# Fitting a minibinder to integration host factor subunit beta

The starting design is a 92-residue minibinder that sets four helices against the beta subunit of integration host factor, a bacterial DNA-bending protein.

Target sequence: MKKSDMILALSKKESLREPEAFEIVNMVFSGFTETLRKGERIEIRGFGSFTVRDYSPYLGKNPKTGKRVEVGPKKLPYFKAGKELKEKINKPGK

Starting design: SKKEKLRIIKEVAIEEMEKGGILNMKPPKSSFKQKPNSLAQIAGLVWFFMKEFGEEEGAEVFVELLSRFLSNFSQKDKKELVRQIKEYRKSQ

A model of the two together, with the target as the first chain:
Amino acid sequence: MKKSDMILALSKKESLREPEAFEIVNMVFSGFTETLRKGERIEIRGFGSFTVRDYSPYLGKNPKTGKRVEVGPKKLPYFKAGKELKEKINKPGK
Amino acid sequence: SKKEKLRIIKEVAIEEMEKGGILNMKPPKSSFKQKPNSLAQIAGLVWFFMKEFGEEEGAEVFVELLSRFLSNFSQKDKKELVRQIKEYRKSQ
């Protein structure tokens, strides 16, 4: 639903055929995952940056069975807001 | 007011992308490798808005940002971008 809606909306807005819009949409999403998978960071000046963070293993609880399981280390996307963005959010009226 | 924060964050994202030249980039003339960062930056913003505000808001941000990115492209340059994307995908 969401990807196909994006393709249709982009196609209409930019006067592209749907297969052409599909290629652009798909490249955008694959570019993000590929960049982060390689361990690279994505930075937007004045807004913030995206990196991958490691999360330590811990003991969790399986909500369906109630048994304890070890949740292993993970690498997840992480966003860090830049100073300028934080200031604009915390000072309403600008 | 979550809606007010959404609006502020969206406006900052658009403004900073325009100021940073991401949305003012010229159409590609040669290698697709020349500007992979701008598309990754757009995708990161979409991921952020989907995560913080839901899939519908992320989809709206996606279409708005990508359309602004493409607004500097002639129809010829948009077709060339698509051609270069297809070539890049085949080389993977």

Binder helix 1 lies against the target's Phe47, Leu85 and Ile89, while helix 2 meets a hydrophobic surface that includes target Val28, Phe32, Ile44 and Phe50. Helix 3 covers target Met6 and Leu10, and helix 4 forms salt bridges with target Glu14, Glu20 and Glu23.

All structures and binding effects here are computed, and none has been measured. Each variant is compared with the template, meaning the best design so far.

## The acidic edge

Does E55A+K78E leave the binder holding the target better or worse than the template?

Prediction: Worse. Binder Lys78 forms a salt bridge with target Glu14, hydrogen bonds to its backbone and touches target Leu16. Glutamate gives up these contacts and puts like charges together, a likely cause of the decline. Binder position 55 has no consistent contact before or after.

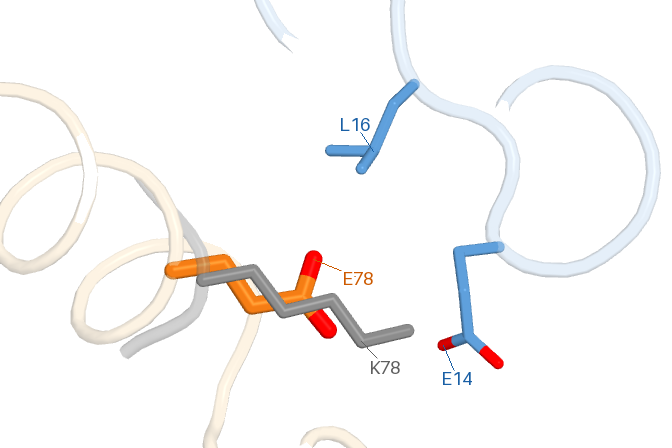
K78E beside target Glu14 and Leu16, with the old side chain gray, the new one orange and target residues blue. Throughout, dashed lines are the polar contacts of just the one model drawn; the text counts only contacts that most of the models share.

## Helix 2 and the hydrophobic center

Does Q41L+I42W leave the binder's affinity intact?

Prediction: No, modelled affinity drops. Binder Leu41 still rests against target Ile42 and Ile44 but cannot make glutamine's hydrogen bond to the Glu43 backbone. The binder's new Trp42 reaches target Val28, which isoleucine only grazes. The added bulk, the missing bond or both may be responsible.

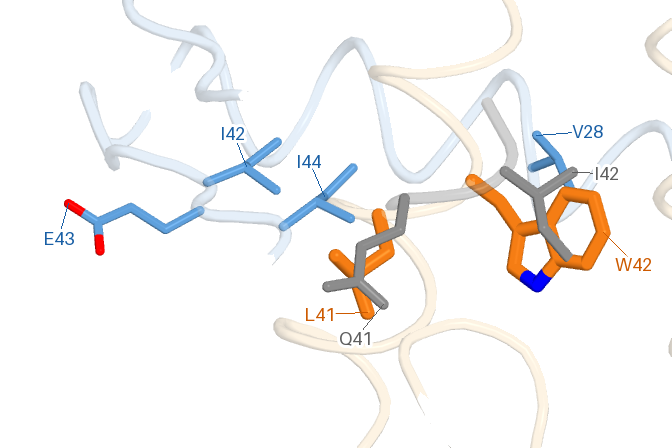
Q41L+I42W with target Val28, Ile42, Glu43 and Ile44.

Does Q41G+G44A push affinity up or down?

Prediction: Neither direction, it seems, so the template stays. Binder Gly41 loses the hydrogen bond and most of glutamine's packing, while Ala44 adds a methyl group against target Phe32, Ile42 and Phe50. The gain may offset the loss.

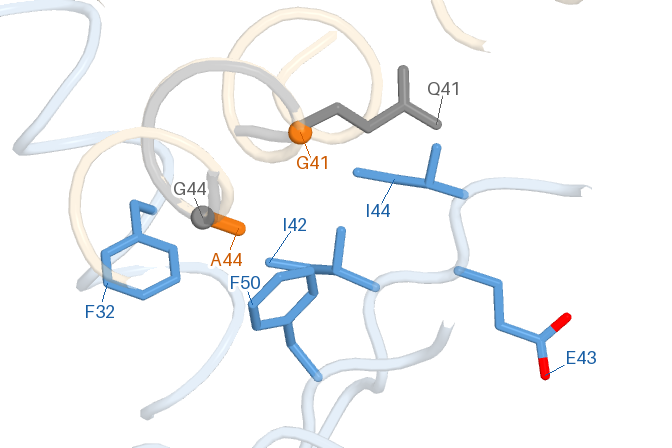
Q41G+G44A with target Phe32, Ile42, Glu43, Ile44 and Phe50.

Does A43G leave binding intact?

Prediction: Yes, and computed binding improves, making this the new template. Binder Ala43 presses against target Val28 and Phe32, whereas glycine hardly reaches them. This lone change earns the credit, though reduced contact does not explain a gain. Perhaps removing the methyl lets the helix settle more comfortably.

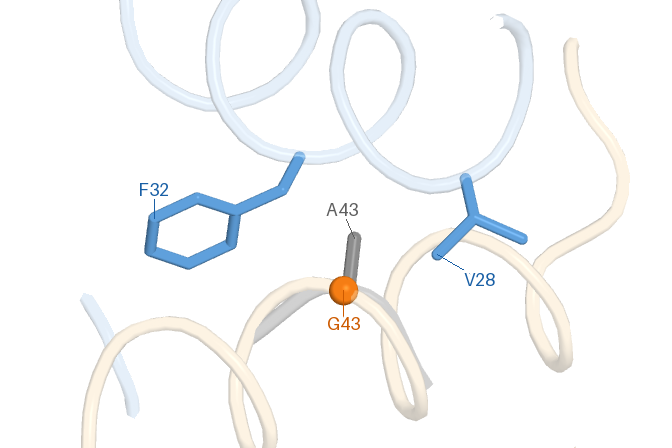
A43G beside target Val28 and Phe32.

What happens to affinity when K35Y+L45F is introduced?

Prediction: Affinity is expected to hold steady, and neither change is kept. Binder Tyr35 trades lysine's salt bridge with target Glu34 for a hydrogen bond to the Met27 backbone, and removes a positive charge near target Lys38. Binder Phe45 meets target Ile44 and Phe47 just as leucine does.

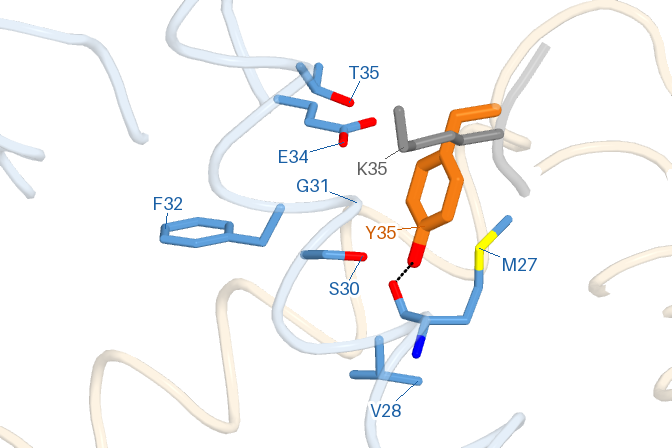
K35Y with nearby target residues, including Met27, Gly31 and Glu34.

## Around the target's Phe47 loop

Is binding better or worse with A13G+L45P?

Prediction: Worse, so the template stands. Binder Gly13 loses most of alanine's contact with target Phe47. Binder Pro45 retains leucine's partners, target Ile44 and Phe47, and adds Phe50. Both glycine and proline tend to destabilize helices, which may matter at these sites, but their effects cannot be separated.

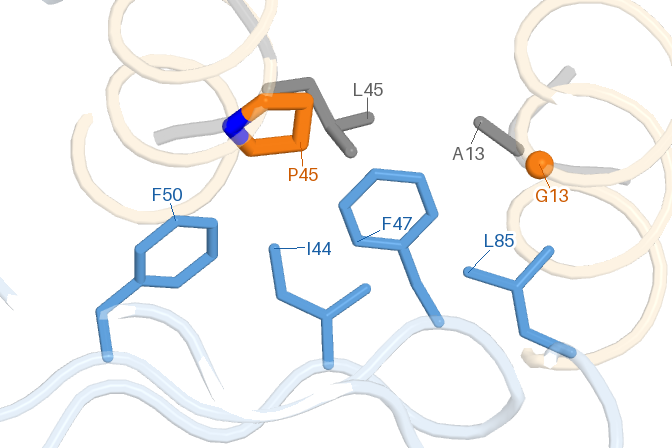
A13G+L45P with target Ile44, Phe47, Phe50 and Leu85.

Is affinity unchanged by G20Q+I85L?

Prediction: No, predicted affinity actually increases, and both changes join the template. Binder Gly20 has no stable partner, but glutamine lies against target Arg45 and hydrogen bonds to its backbone. Binder Leu85 covers the same target residues as isoleucine: Glu23, Ile24 and Met27. The new bond is a plausible contributor, though it is not tested alone.

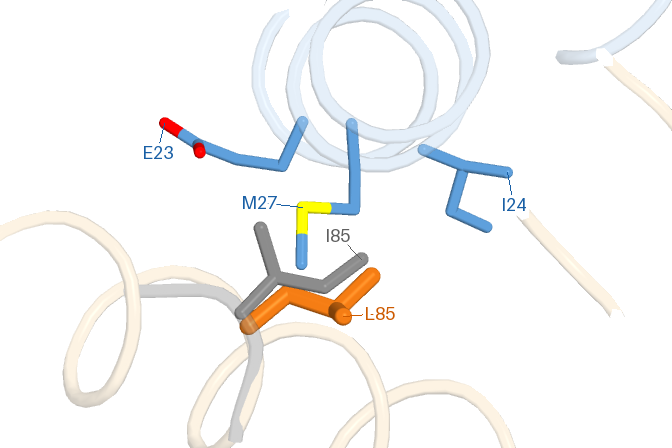
I85L against target Glu23, Ile24 and Met27.

Which way does L45V+E56K move affinity?

Prediction: Up, and the pair is carried forward. The smaller binder Val45 keeps target Phe47 but releases Ile44, which binder Ile22 now contacts. Binder Lys56 reaches target Met1, where glutamate has no lasting contact. Either the repacking or the added reach could help.

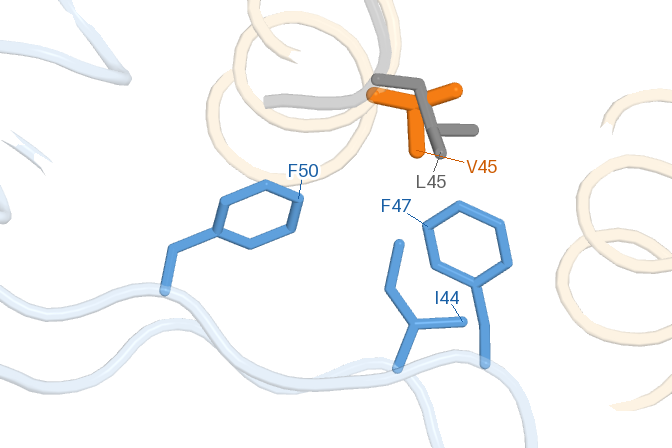
L45V with target Ile44, Phe47 and Phe50.

## Helix 3 and the target's N-terminal helices

Does binding stay intact with P36L+F62G?

Prediction: Yes, and modelled binding improves, so this becomes the template. Binder position 36 touches target Met27 either way. Binder Phe62 contacts target Met6, Leu10, Val25 and Val28, while glycine merely brushes Met6. Elsewhere, binder Ile42 gains target Val28 and binder Glu55 gains target Lys2. The contacts offer no clear explanation; leucine may suit helix 2 better, or losing the ring may ease crowding.

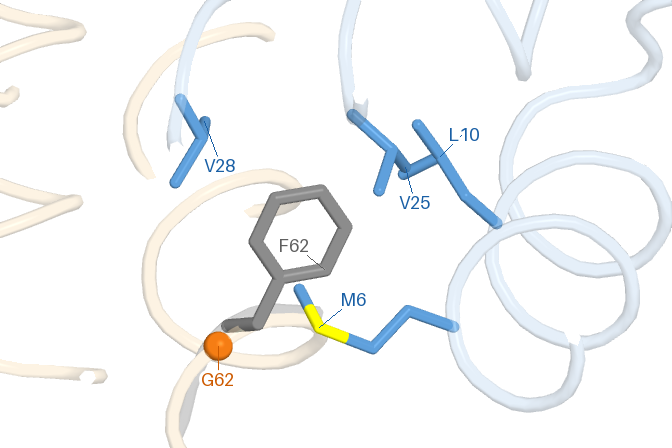
F62G with target Met6, Leu10, Val25 and Val28.

What does V63M+L66P do to affinity?

Prediction: Computed affinity holds steady, and the template stays. Binder Met63 keeps target Met6 but loses Ala9. Binder Pro66 surrenders most of leucine's packing against target Leu10, Ile24 and Val28. New contacts elsewhere, including binder Met50 with target Met6, may compensate for a normally disruptive helical proline.

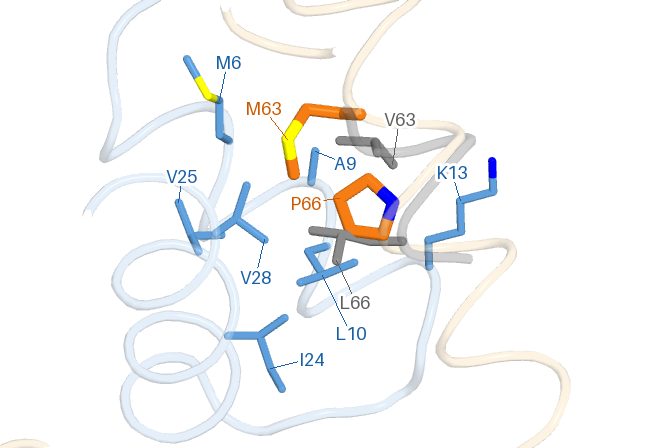
V63M+L66P with target residues including Met6, Ala9, Leu10, Ile24 and Val28.

## The target's C-terminal helix and nearby aromatics

With V12T+A59V, does the binder hold the target more or less tightly than the template does?

Prediction: Neither; modelled binding looks about equal, and the pair is set aside. Binder Thr12 stays on target Leu85 and exchanges Lys88 for Phe47. Binder Val59 adds target Lys2 and Asp5 to alanine's contact with Met6. Touching more residues brings no evident benefit here.

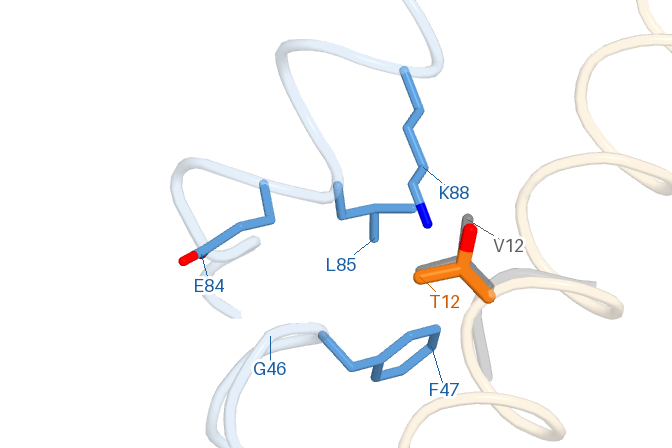
V12T with target Gly46, Phe47, Glu84, Leu85 and Lys88.

Does F48L+K86A preserve affinity?

Prediction: Yes, expected affinity is intact, with no change of template. Binder Leu48 keeps target Phe79 and adds Phe47, while binder Ala86 still touches target Glu23. Apparently neither the aromatic ring nor the long lysine is essential.

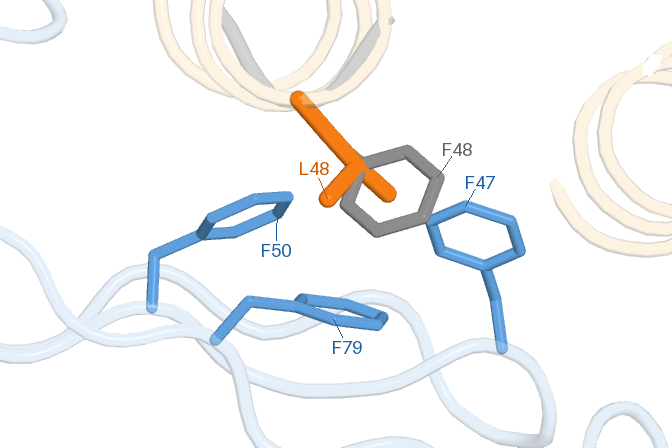
F48L among target Phe47, Phe50 and Phe79.

Does E4Q+E16T raise or lower affinity?

Prediction: Neither, it seems, and the template is retained. Binder position 4 loses only a glancing contact with target Lys94. Binder Thr16 keeps target Gly46, gains Phe47 and removes a negative charge near Glu84. However, binder Glu15 now approaches that same glutamate while binder Lys19 forms a salt bridge with it, so the charge effects may balance.

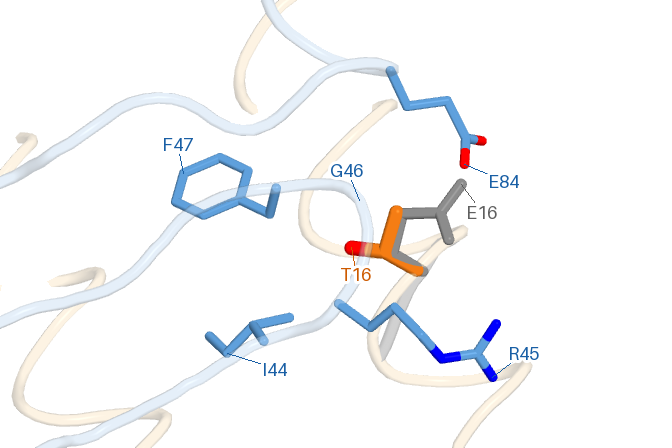
E16T with target Ile44, Arg45, Gly46, Phe47 and Glu84.

Does V12I+F48I leave binding intact?

Prediction: Yes, modelled binding is essentially untouched, and neither change is adopted. Binder Ile12 meets target Leu85 and Lys88 as valine does. Binder Ile48 keeps target Phe79 and adds Phe47 and Phe50. Both sites appear to accept several hydrophobic shapes.

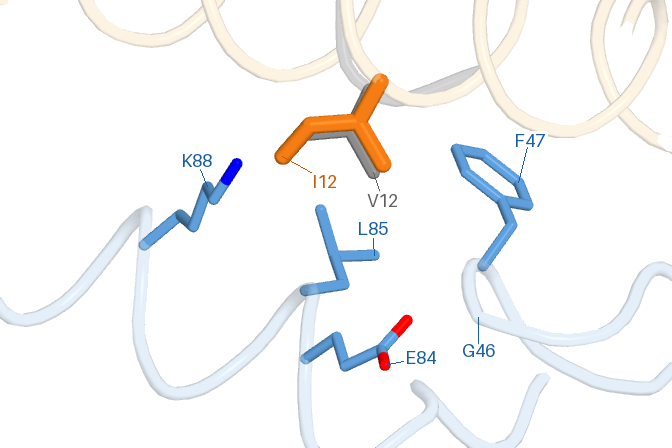
V12I with target Gly46, Phe47, Glu84, Leu85 and Lys88.

## Around the target's Met27 and Phe32

What happens to affinity with L36I+L85I?

Prediction: It holds steady, so the template keeps both leucines. Binder position 36 still contacts target Met27, and position 85 still covers target Glu23, Ile24 and Met27. These surfaces seem indifferent to where the side chain branches.

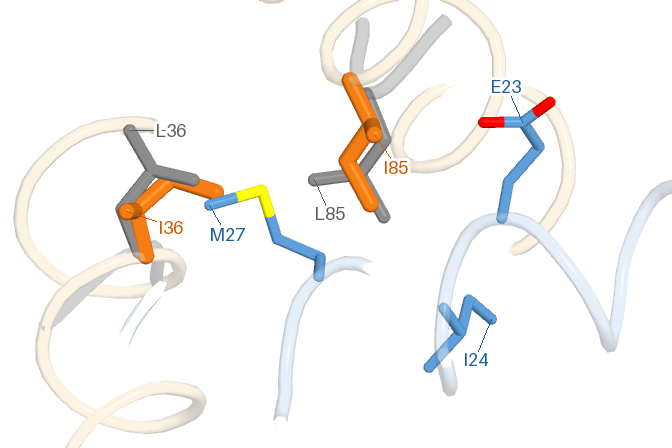
L36I+L85I against target Glu23, Ile24 and Met27.

Does Q20N+W47F leave binding better or worse than the template's?

Prediction: Neither; predicted binding is about equal, and the template stands. Binder Asn20 preserves the hydrogen bond to the target's Arg45 backbone without glutamine's packing. The binder's new Phe47 keeps target Phe32 and Pro77 but loses Phe50, which binder Phe48 picks up, possibly covering the loss.

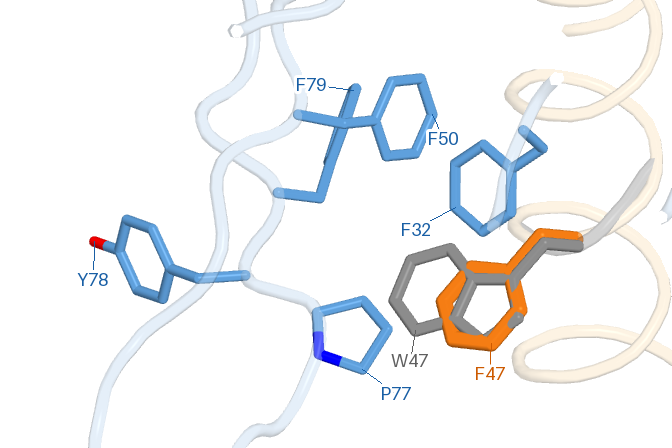
W47F with target Phe32, Phe50, Pro77, Tyr78 and Phe79.

## The whole interface

The best design carries G20Q+P36L+A43G+L45V+E56K+F62G+I85L. It ranks far above the start, and its interface is predicted with confidence.

Final design: SKKEKLRIIKEVAIEEMEKQGILNMKPPKSSFKQKLNSLAQIGGVVWFFMKEFGEKEGAEVGVELLSRFLSNFSQKDKKELVRQLKEYRKSQ

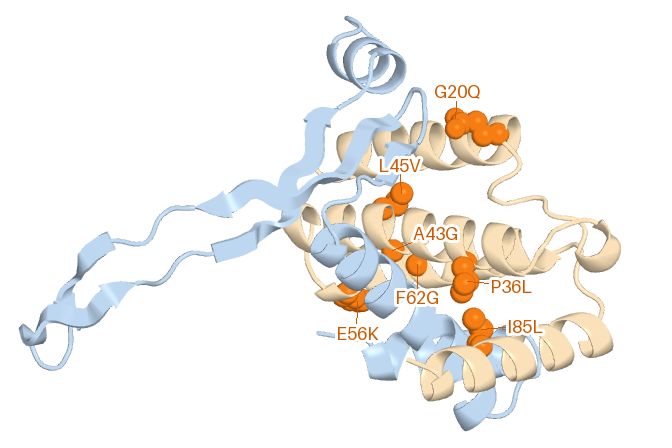
The final complex, with the target pale blue, the binder pale orange and side chains that differ from the start shown as orange spheres.

The predictions favor a hydrophobic center with polar anchors around it. Binder Ile9, Val12 and Ala13 cover the patch formed by target Phe47, Leu85 and Ile89. Binder Val46, Trp47 and Phe48 meet the aromatic surface of target Phe29, Phe32, Phe50 and Phe79. Exact shape is often flexible: the binder accepts phenylalanine at 47, and leucine or isoleucine at 36, 48 and 85.

Along the acidic edge, the favored design offers positive charges, with binder Lys78, Lys79 and Arg89 facing target Glu14, Glu20 and Glu23. Amide side chains at binder positions 20 and 41 reach the target's backbone, although the one at 41 is dispensable when alanine occupies 44.

The predictions also favor restraint in size: glycine at binder position 43 and, alongside their partner changes, valine at 45 and glycine at 62. The combinations to avoid, each tested only as a pair, are an acid at 78 with alanine at 55, leucine at 41 with bulky tryptophan at 42, and glycine at 13 with proline at 45.